Side-chain substitutions in a nanobody against a DUF1059 protein

The target was a DUF1059 domain-containing protein from a Deltaproteobacteria bacterium.

Target sequence: MMVKFLVSCRACQRPVMLTARISDPELAELREHLRTAHPAMRLPPSPGVEETLQYFRVEPESGLHEAA

Starting nanobody, numbered sequentially along the chain: QVQLVESGGGSVQAGGSLRLSCAASGRTISNYLVAWFRQAPGKERENVAVIIVSDGSTYYAESVKGRFTISRDNAKNTVYLQMNSLKPEDTAVYYCAAQDWDEGSTARLSRFKYWGQGTQVTVSS

Predicted starting complex, target first:
């Protein structure tokens, strides 16, 4: 069984995806969220991985990561 | 293929509780990722909770953590949302939604295919 993480946008607080990994397809989807939902952020044309992920929260099951 | 019907909405005072039900028919819910969404007037629809029905794993939006609990009853083919410590800002139409679940892939929370009709929750101060 693969461990899944909830990826949520820190700007709008919306959950965006549930995934076991963040690779190129997931990063593209996260960038698309930022460009369409948050155009005022002016995301660069080719943001790096960390530059993209700073805008997201990545949490394991039940949101208990802090209480562990 | 799967039909979803929400129930359990209504009016309640702040601090109160409600339990929403999402009854599925046509297919067993064990094959699905099921989620609750809500939409308040003038706002975009937002996900509040997700359950992987096959293994019971749950995930919550930050705004409802510790107050809402999503759960399943496979025998009744139903998913629930227990809402405690309700606040006026929880006032919205709540929708149950489902998408096909594939453990090996990424589930996009904008891509739910099957939706219920919605049930109104009103929390007065």
């Amino acid at each position: 069984m693969m461990v899944k993480f909830l990826v949520s946008c820190r700007a709008c607080q919306r959950p965006v995806m549930l995934t076991a990994r963040i690779s190129d397809p997931e990063l593209a989807e996260l960038r698309e969220h930022l460009r369409t939902a948050h155009p005022a952020m002016r995301l660069p044309p080719s943001p790096g991985v960390e530059e993209t992920l700073q805008y997201f929260r990545v949490e394991p099951e039940s949101g208990l990561h802090e209480a562990a | 293929q799967v039909q979803l019907v929400e129930s359990g909405g209504g009016s309640v005072q702040a601090g109160g509780s409600l339990r929403l039900s999402c009854a599925a028919s046509g297919r067993t819910i064990s094959n699905y990722l099921v989620a609750w969404f809500r939409q308040a007037p003038g706002k975009e629809r937002e996900n509040v909770a997700v359950i992987i029905v096959s293994d019971g794993s749950t995930y919550y939006a930050e705004s409802v953590k510790g107050r809402f609990t999503i759960s399943r009853d496979n025998a009744k083919n139903t998913v629930y949302l227990q809402m405690n410590s309700l606040k006026p800002e929880d006032t919205a139409v709540y929708y149950c939604a489902a998408q096909d679940w594939d453990e090996g892939s990424t589930a996009r929370l904008s891509r739910f295919k099957y939706w219920g009709q919605g049930t109104q929750v009103t929390v007065s101060s």

All structures and effects on binding described here were predicted by computation, and none was measured in an experiment.

1. The substitution R108I, in CDR3, raised predicted affinity over the starting design. The nanobody's Arg108 had formed a salt bridge with Glu29, on a target helix. Isoleucine still lay against Glu29 and also reached target Met17, a good partner for a hydrocarbon side chain. Meanwhile the nanobody's Arg111 took up a salt bridge to Glu29, its Thr58 hydrogen-bonded to the backbone of target Gly63, and its Ala61 met target Pro15. The benefit probably came from adding nonpolar contact while Glu29 kept a charged partner. This mutant became the current lead.

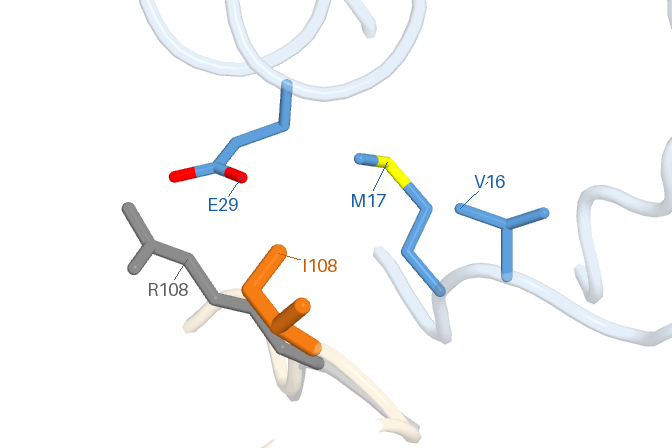
R108I is shown with the old side chain in gray, the new one in orange, and target Val16, Met17 and Glu29 in blue. Throughout, dashed lines are the polar contacts of just the one model drawn; the discussion ignores those that don't recur across predictions.

2. With T106Q, in CDR3, predicted affinity fell far below that of the current lead. Thr106 had rested against target Met17, Thr19 and Glu26 and hydrogen-bonded to the latter two. Glutamine is also polar, but its amide probably reached too far to reproduce these bonds. The mutant could not be placed reliably on the target, so its contacts were unknown.

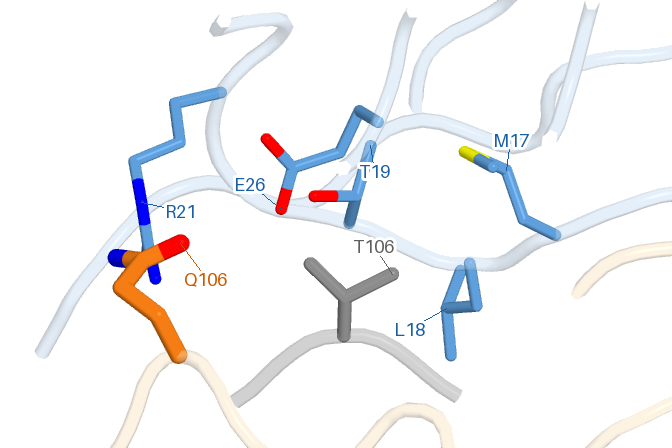
T106Q is overlaid on the lead's pose near target Met17, Thr19 and Glu26.

3. E103D shortened an acidic side chain in CDR3, and predicted affinity rose. Aspartate preserved the contacts with target Met1 and Met2, including a hydrogen bond to the Met2 backbone. It added a salt bridge and a backbone hydrogen bond to target Lys4. Since the charge was unchanged, the advantage seemed to lie in better placement of the carboxylate. The current lead now carried R108I and E103D.

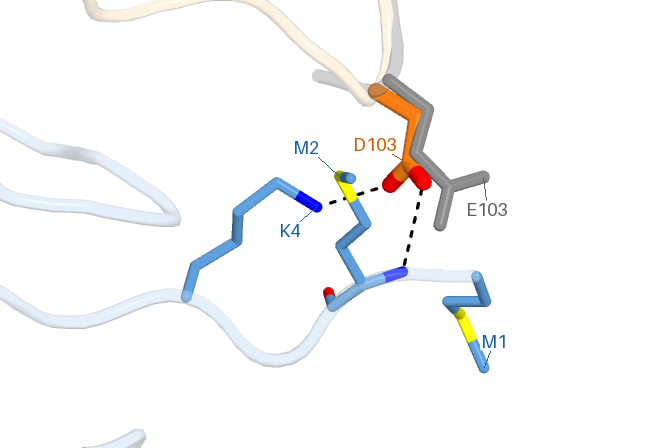
E103D is shown with target Met1, Met2 and Lys4.

4. After S57E, in CDR2, predicted affinity fell. Ser57 had only grazed target Glu61, and the glutamate made similarly faint contact with target Lys4. The nanobody's Thr58 lost its backbone hydrogen bonds to target Glu61 and Ser62, and its Asp103 lost contact with target Met1. Repulsion from Glu61 may have disturbed this edge of the interface.

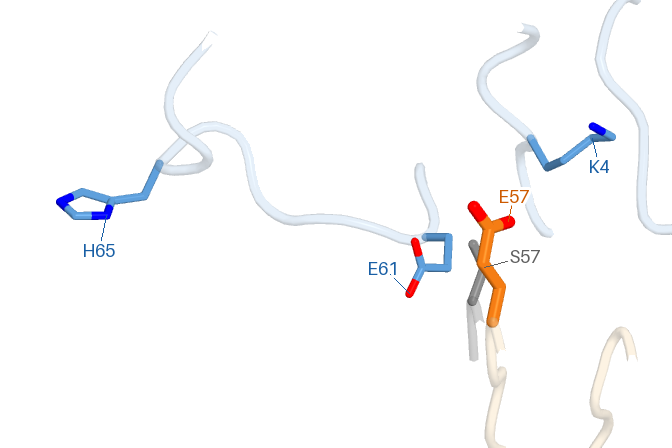
S57E is shown with target Lys4, Glu61 and His65.

5. I51L, in CDR2, left predicted affinity essentially unchanged. Neither isomer made lasting contact with the target, consistent with a conservative exchange outside the binding surface. The current lead kept Ile51.

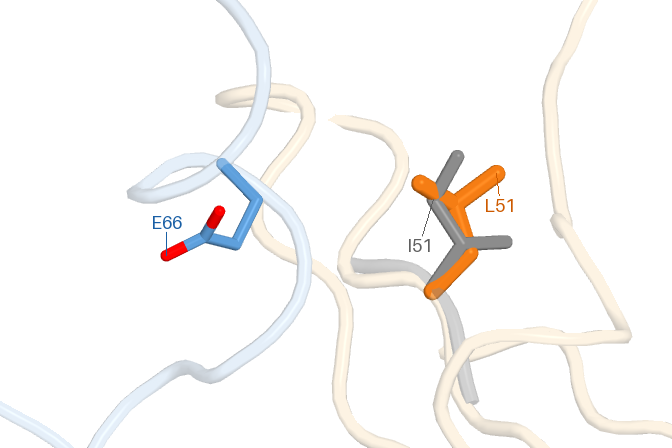
I51L is shown with target Glu66.

6. When T58V in CDR2 was combined with L109F in CDR3, predicted affinity fell sharply. Thr58 had bonded through its backbone to target Glu61 and Ser62. Leu109 had lain along target Pro15, Val16 and Met17, sharing a main-chain hydrogen bond with Val16. No dependable model of the complex emerged, and the cost of removing a hydroxyl could not be separated from that of adding a ring.

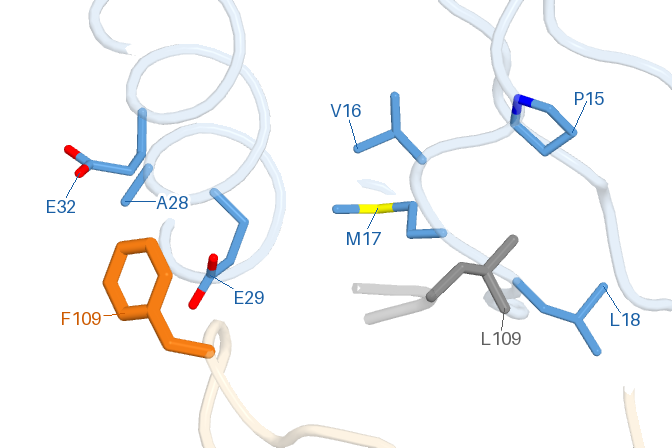
L109F is overlaid on the lead's pose near target Pro15, Val16, Met17 and Leu18.

7. W101S, in CDR3, brought a large fall in predicted affinity. The tryptophan ring had covered target Lys4 and Leu18, whereas serine found no steady partner. The nanobody also lost hydrogen bonds from Thr58 to target Glu61 and from Asp103 to target Met2, as well as contact between Tyr59 and target Leu6. These wider changes may have mattered, so the fall could not simply be assigned to the missing ring.

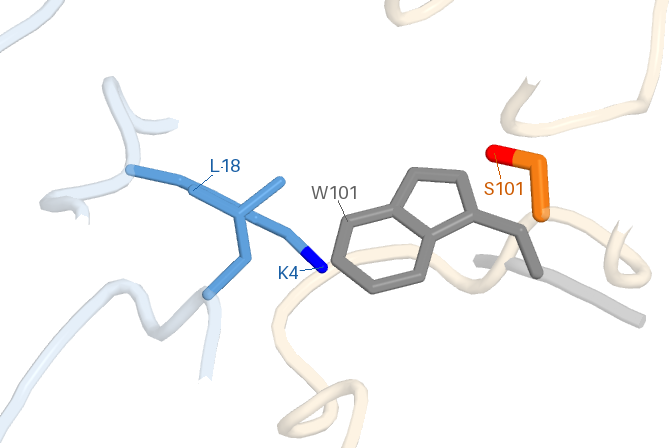
W101S is shown with target Lys4 and Leu18.

8. For A107T, in CDR3, predicted affinity fell steeply. Ala107 had formed a main-chain hydrogen bond with Leu18, in a target strand. Threonine could in principle make the same bond, but its branched side chain may not have fitted where the backbones approached so closely. The mutant's binding geometry remained uncertain.

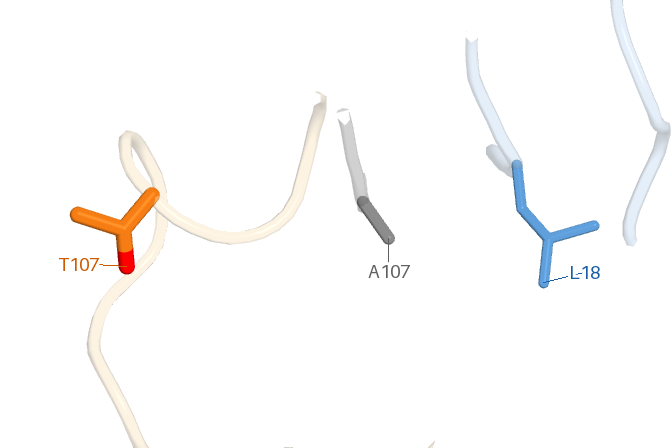
A107T is overlaid on the lead's pose beside target Leu18.

9. L109Y, in CDR3, lowered predicted affinity greatly. Leucine had suited the nonpolar stretch of target Pro15, Val16 and Met17. Tyrosine is longer, more rigid and polar at its tip, and may have been incompatible with the main-chain bond to Val16. No trustworthy bound structure was available to check this.

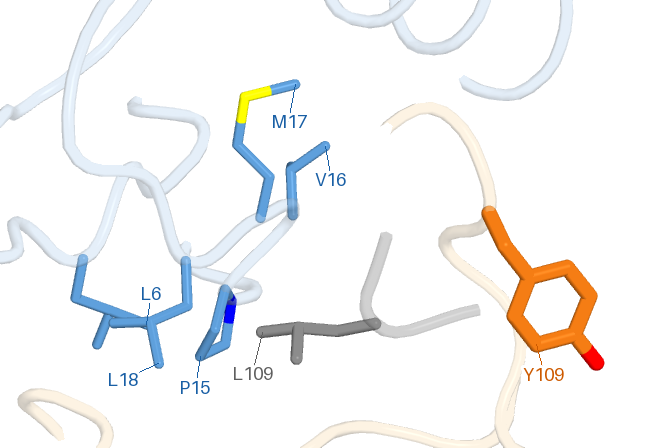
L109Y is overlaid on the lead's pose near target Pro15, Val16 and Met17.

10. With S57A, in CDR2, predicted affinity held about level. Alanine settled against target Glu61, which serine had only brushed, and the nanobody's Tyr59 gained a hydrogen bond to the backbone of target Lys4. The serine hydroxyl thus appeared dispensable, but the added contacts brought no evident benefit, and the substitution was not retained.

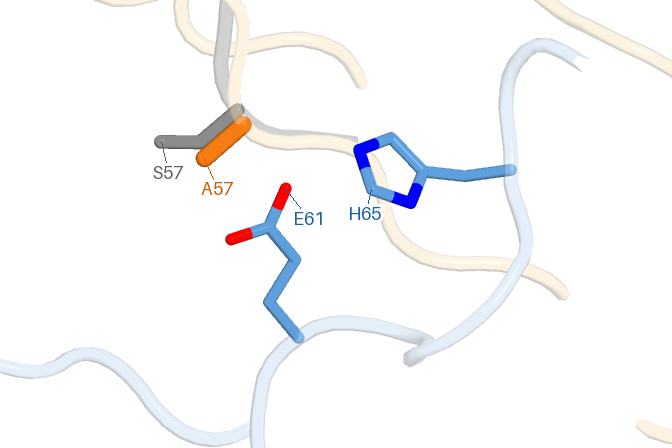
S57A is shown with target Glu61 and His65.

11. Y59L, in CDR2, caused predicted affinity to fall heavily. Tyr59 had spanned target Lys4, Leu6, Leu18, Pro60 and Glu61, residues from three separate stretches of sequence. The mutant had no well-defined position on the target. Hydrophobicity alone was apparently insufficient, perhaps because leucine lacks the reach, flat face and hydroxyl of tyrosine.

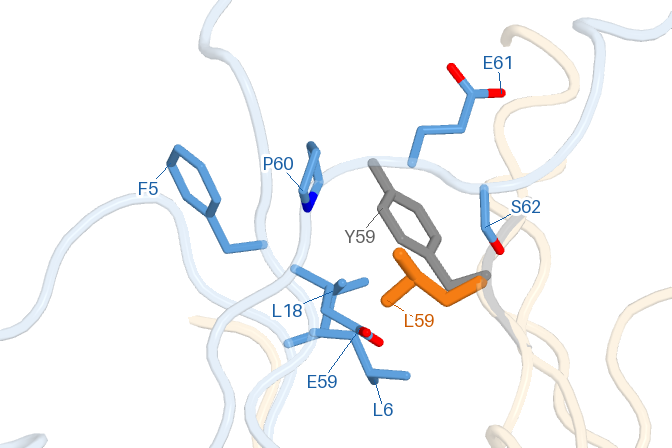
Y59L is overlaid on the lead's pose near target Leu6, Leu18, Pro60 and Glu61.

12. G104S added a small side chain to CDR3, and predicted affinity fell sharply. The Gly104 backbone had hydrogen-bonded to target Arg21, while the serine mutant yielded no reliable complex. Glycine adopts backbone angles and fits spaces that other residues cannot, and either property could have been needed here.

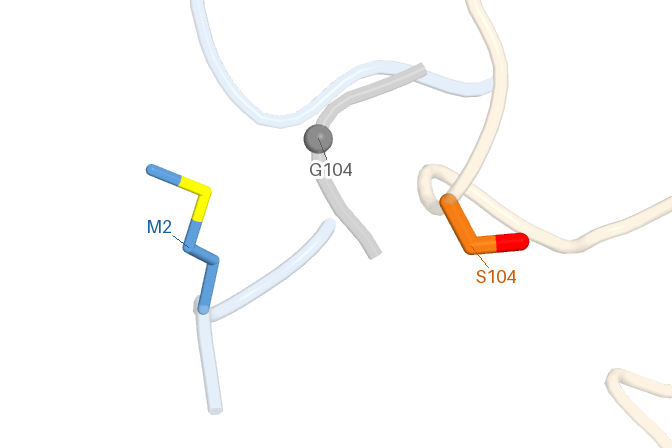
G104S is overlaid on the lead's pose beside target Met2.

13. The CDR2 pair G56T and Y59R sent predicted affinity far below that of the current lead. Gly56 had only skimmed target Glu61, His65 and Glu66, whereas Tyr59 had occupied a broad, partly nonpolar site. Arginine would probably be ill suited beside target Lys4, Leu6 and Leu18. However, the new contacts could not be established, and neither substitution was tested alone.

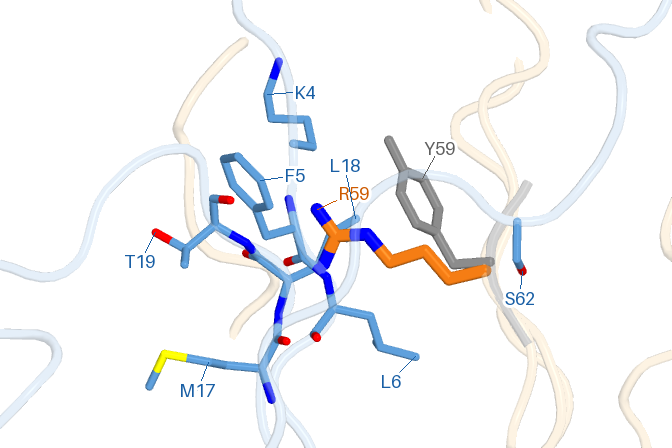
Y59R is overlaid on the lead's pose near target Lys4, Leu6 and Leu18.

14. Combining S57A in CDR2 with L109E in CDR3 produced a steep fall in predicted affinity, and the bound arrangement was unresolved. Because S57A alone had been neutral, L109E was the likely cause. It would have put a carboxylate, which is costly to remove from water, against nonpolar target Pro15, Val16 and Met17.

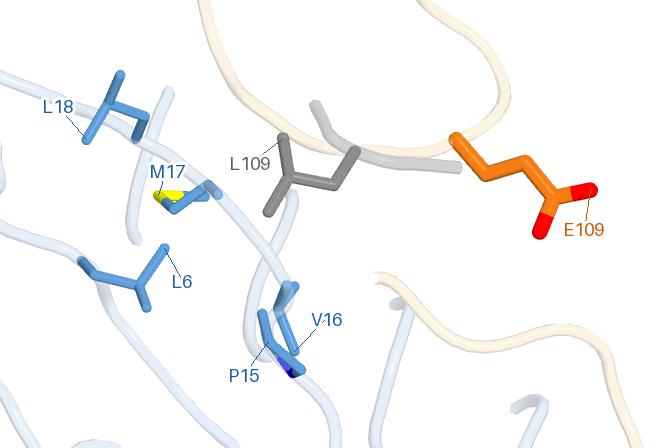
L109E is overlaid on the lead's pose near target Pro15, Val16 and Met17.

15. G104Q and A107D were made together in CDR3, and predicted affinity fell greatly. Both original residues were small and had bonded through their backbones, to target Arg21 and Leu18 respectively. Larger polar side chains plausibly hindered that close approach, although the mutant gave no clear binding mode and their separate effects were unknown.

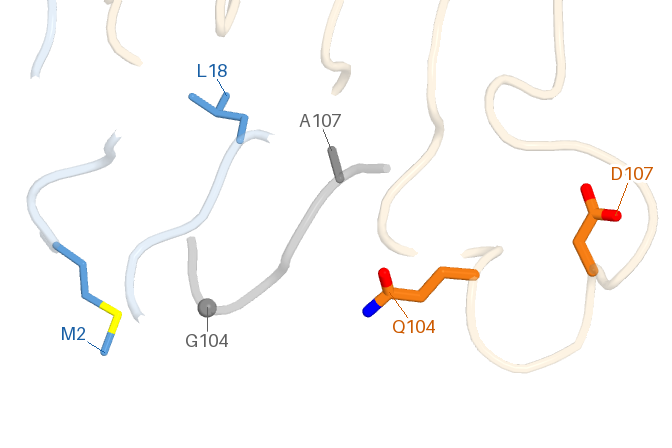
G104Q and A107D are overlaid on the lead's pose near target Met2 and Leu18.

16. After W101G, in CDR3, predicted affinity stayed about the same. Glycine gave up the ring's contact with target Leu18 and scarcely reached target Lys4. The nanobody's Asp103 lost its contact with target Met1 and its bond to Met2, and Thr58 lost its bond to target Glu61. In possible compensation, the nanobody's Ser57 hydrogen-bonded to Glu61, while Tyr59 bonded to the Lys4 backbone and met target Phe5. A ring at position 101 was therefore not essential, though the contacts did not fully explain why glycine fared so much better than serine. The current lead kept Trp101.

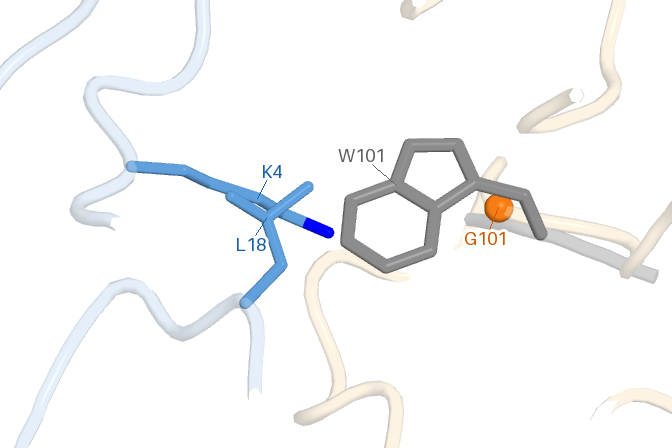
W101G is shown with target Lys4 and Leu18.

17. With G104D and A107Q, both in CDR3, predicted affinity fell by a wide margin. The complex could not be modelled with confidence, leaving the fate of the backbone bonds to target Arg21 and Leu18 unknown. Exchanging the acid and amide of mutant 15 had not helped, which agreed with the single mutants in suggesting a need for small residues.

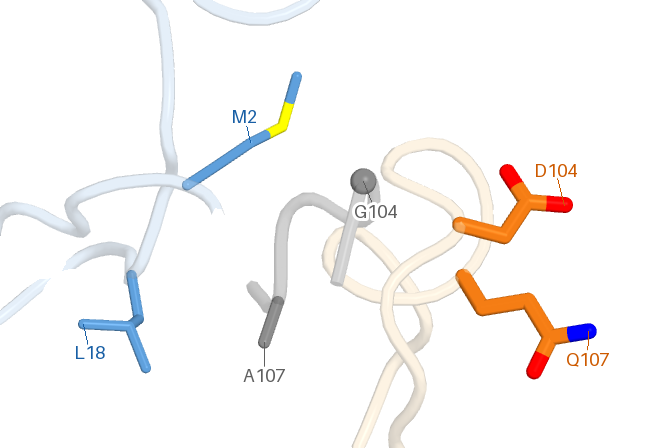
G104D and A107Q are overlaid on the lead's pose near target Met2 and Leu18.

18. When D55H in CDR2 accompanied W101Y in CDR3, predicted affinity rose. Histidine lay against target Met1, as aspartate had, and tyrosine kept contact with target Lys4 but not Leu18. The nanobody's Ile52 now touched Lys4, and its Ser57 and Tyr59 hydrogen-bonded to target Glu61 and the Lys4 backbone, respectively. Against this, its Glu46 lost contact with target Arg14, Thr58 its bond to Glu61, and Asp103 its salt bridge to Lys4. Histidine may have suited methionine better than a carboxylate did, or the smaller ring at 101 may have let CDR2 settle, but neither substitution could be credited alone. Both entered the current lead.

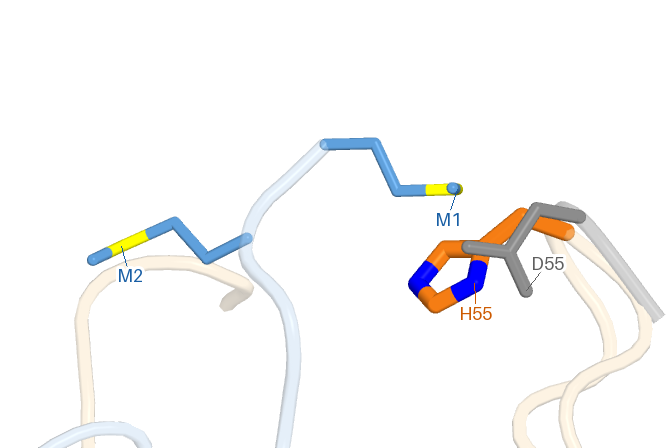
D55H is shown with target Met1 and Met2.

19. The CDR3 pair D102N and L109W lowered predicted affinity sharply. Position 102 remained in marginal contact with target Lys4. Tryptophan kept leucine's contacts with target Pro15 through Leu18, including the main-chain bond, and added target Leu6. The nanobody's Tyr101 also gained a hydrogen bond to Lys4 and contact with Leu18. However, its Leu33 parted from Leu18 and its Ile52 from Lys4, and Thr58 lost its main-chain bond to target Ser62. The bulky ring may have shifted the interface, although a contribution from D102N could not be excluded.

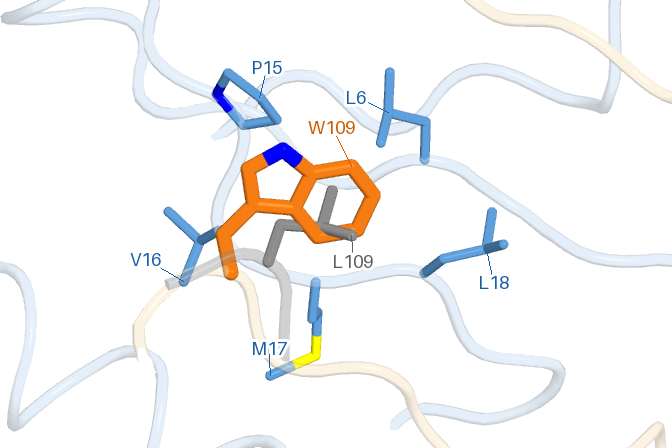
L109W is shown with target Leu6, Pro15, Val16, Met17 and Leu18.

The best design overall was mutant 18, carrying D55H, W101Y, E103D and R108I. Its predicted affinity was far above that of the starting nanobody, and its interface was modelled with confidence.

Final sequence: QVQLVESGGGSVQAGGSLRLSCAASGRTISNYLVAWFRQAPGKERENVAVIIVSHGSTYYAESVKGRFTISRDNAKNTVYLQMNSLKPEDTAVYYCAAQDYDDGSTAILSRFKYWGQGTQVTVSS

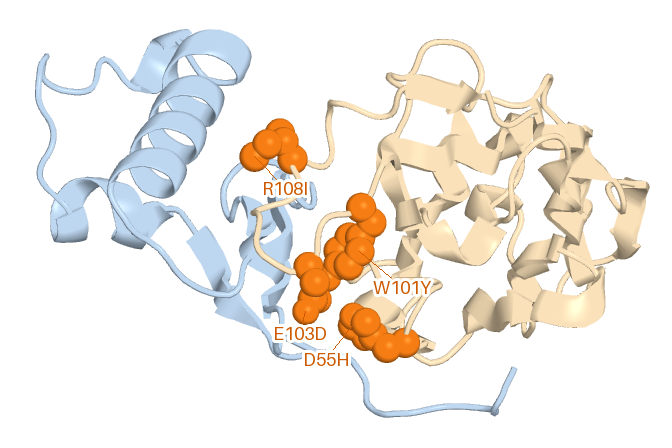
The final complex is shown with the target in pale blue, the nanobody in pale orange and the substituted side chains as orange spheres.

The predictions favored a binder whose CDR3 ran closely along the target strand from Val16 to Thr19, held by main-chain bonds from positions 107 and 109. The preferred binder residues were glycine at 104, a short hydrogen-bonding threonine at 106, a small alanine at 107 and an aliphatic leucine at 109. In CDR2, they favored tyrosine at 59, bridging target Lys4, Leu6, Leu18, Pro60 and Glu61.

Predicted gains came from around this core: nonpolar isoleucine at 108, with Arg111 pairing with target Glu29, the shorter acid at 103, and histidine at 55 together with tyrosine at 101. The predictions argued against enlarging 104, 106 or 107, placing a ring or an acid at 109, replacing Tyr59, or introducing glutamate at 57 or serine at 101.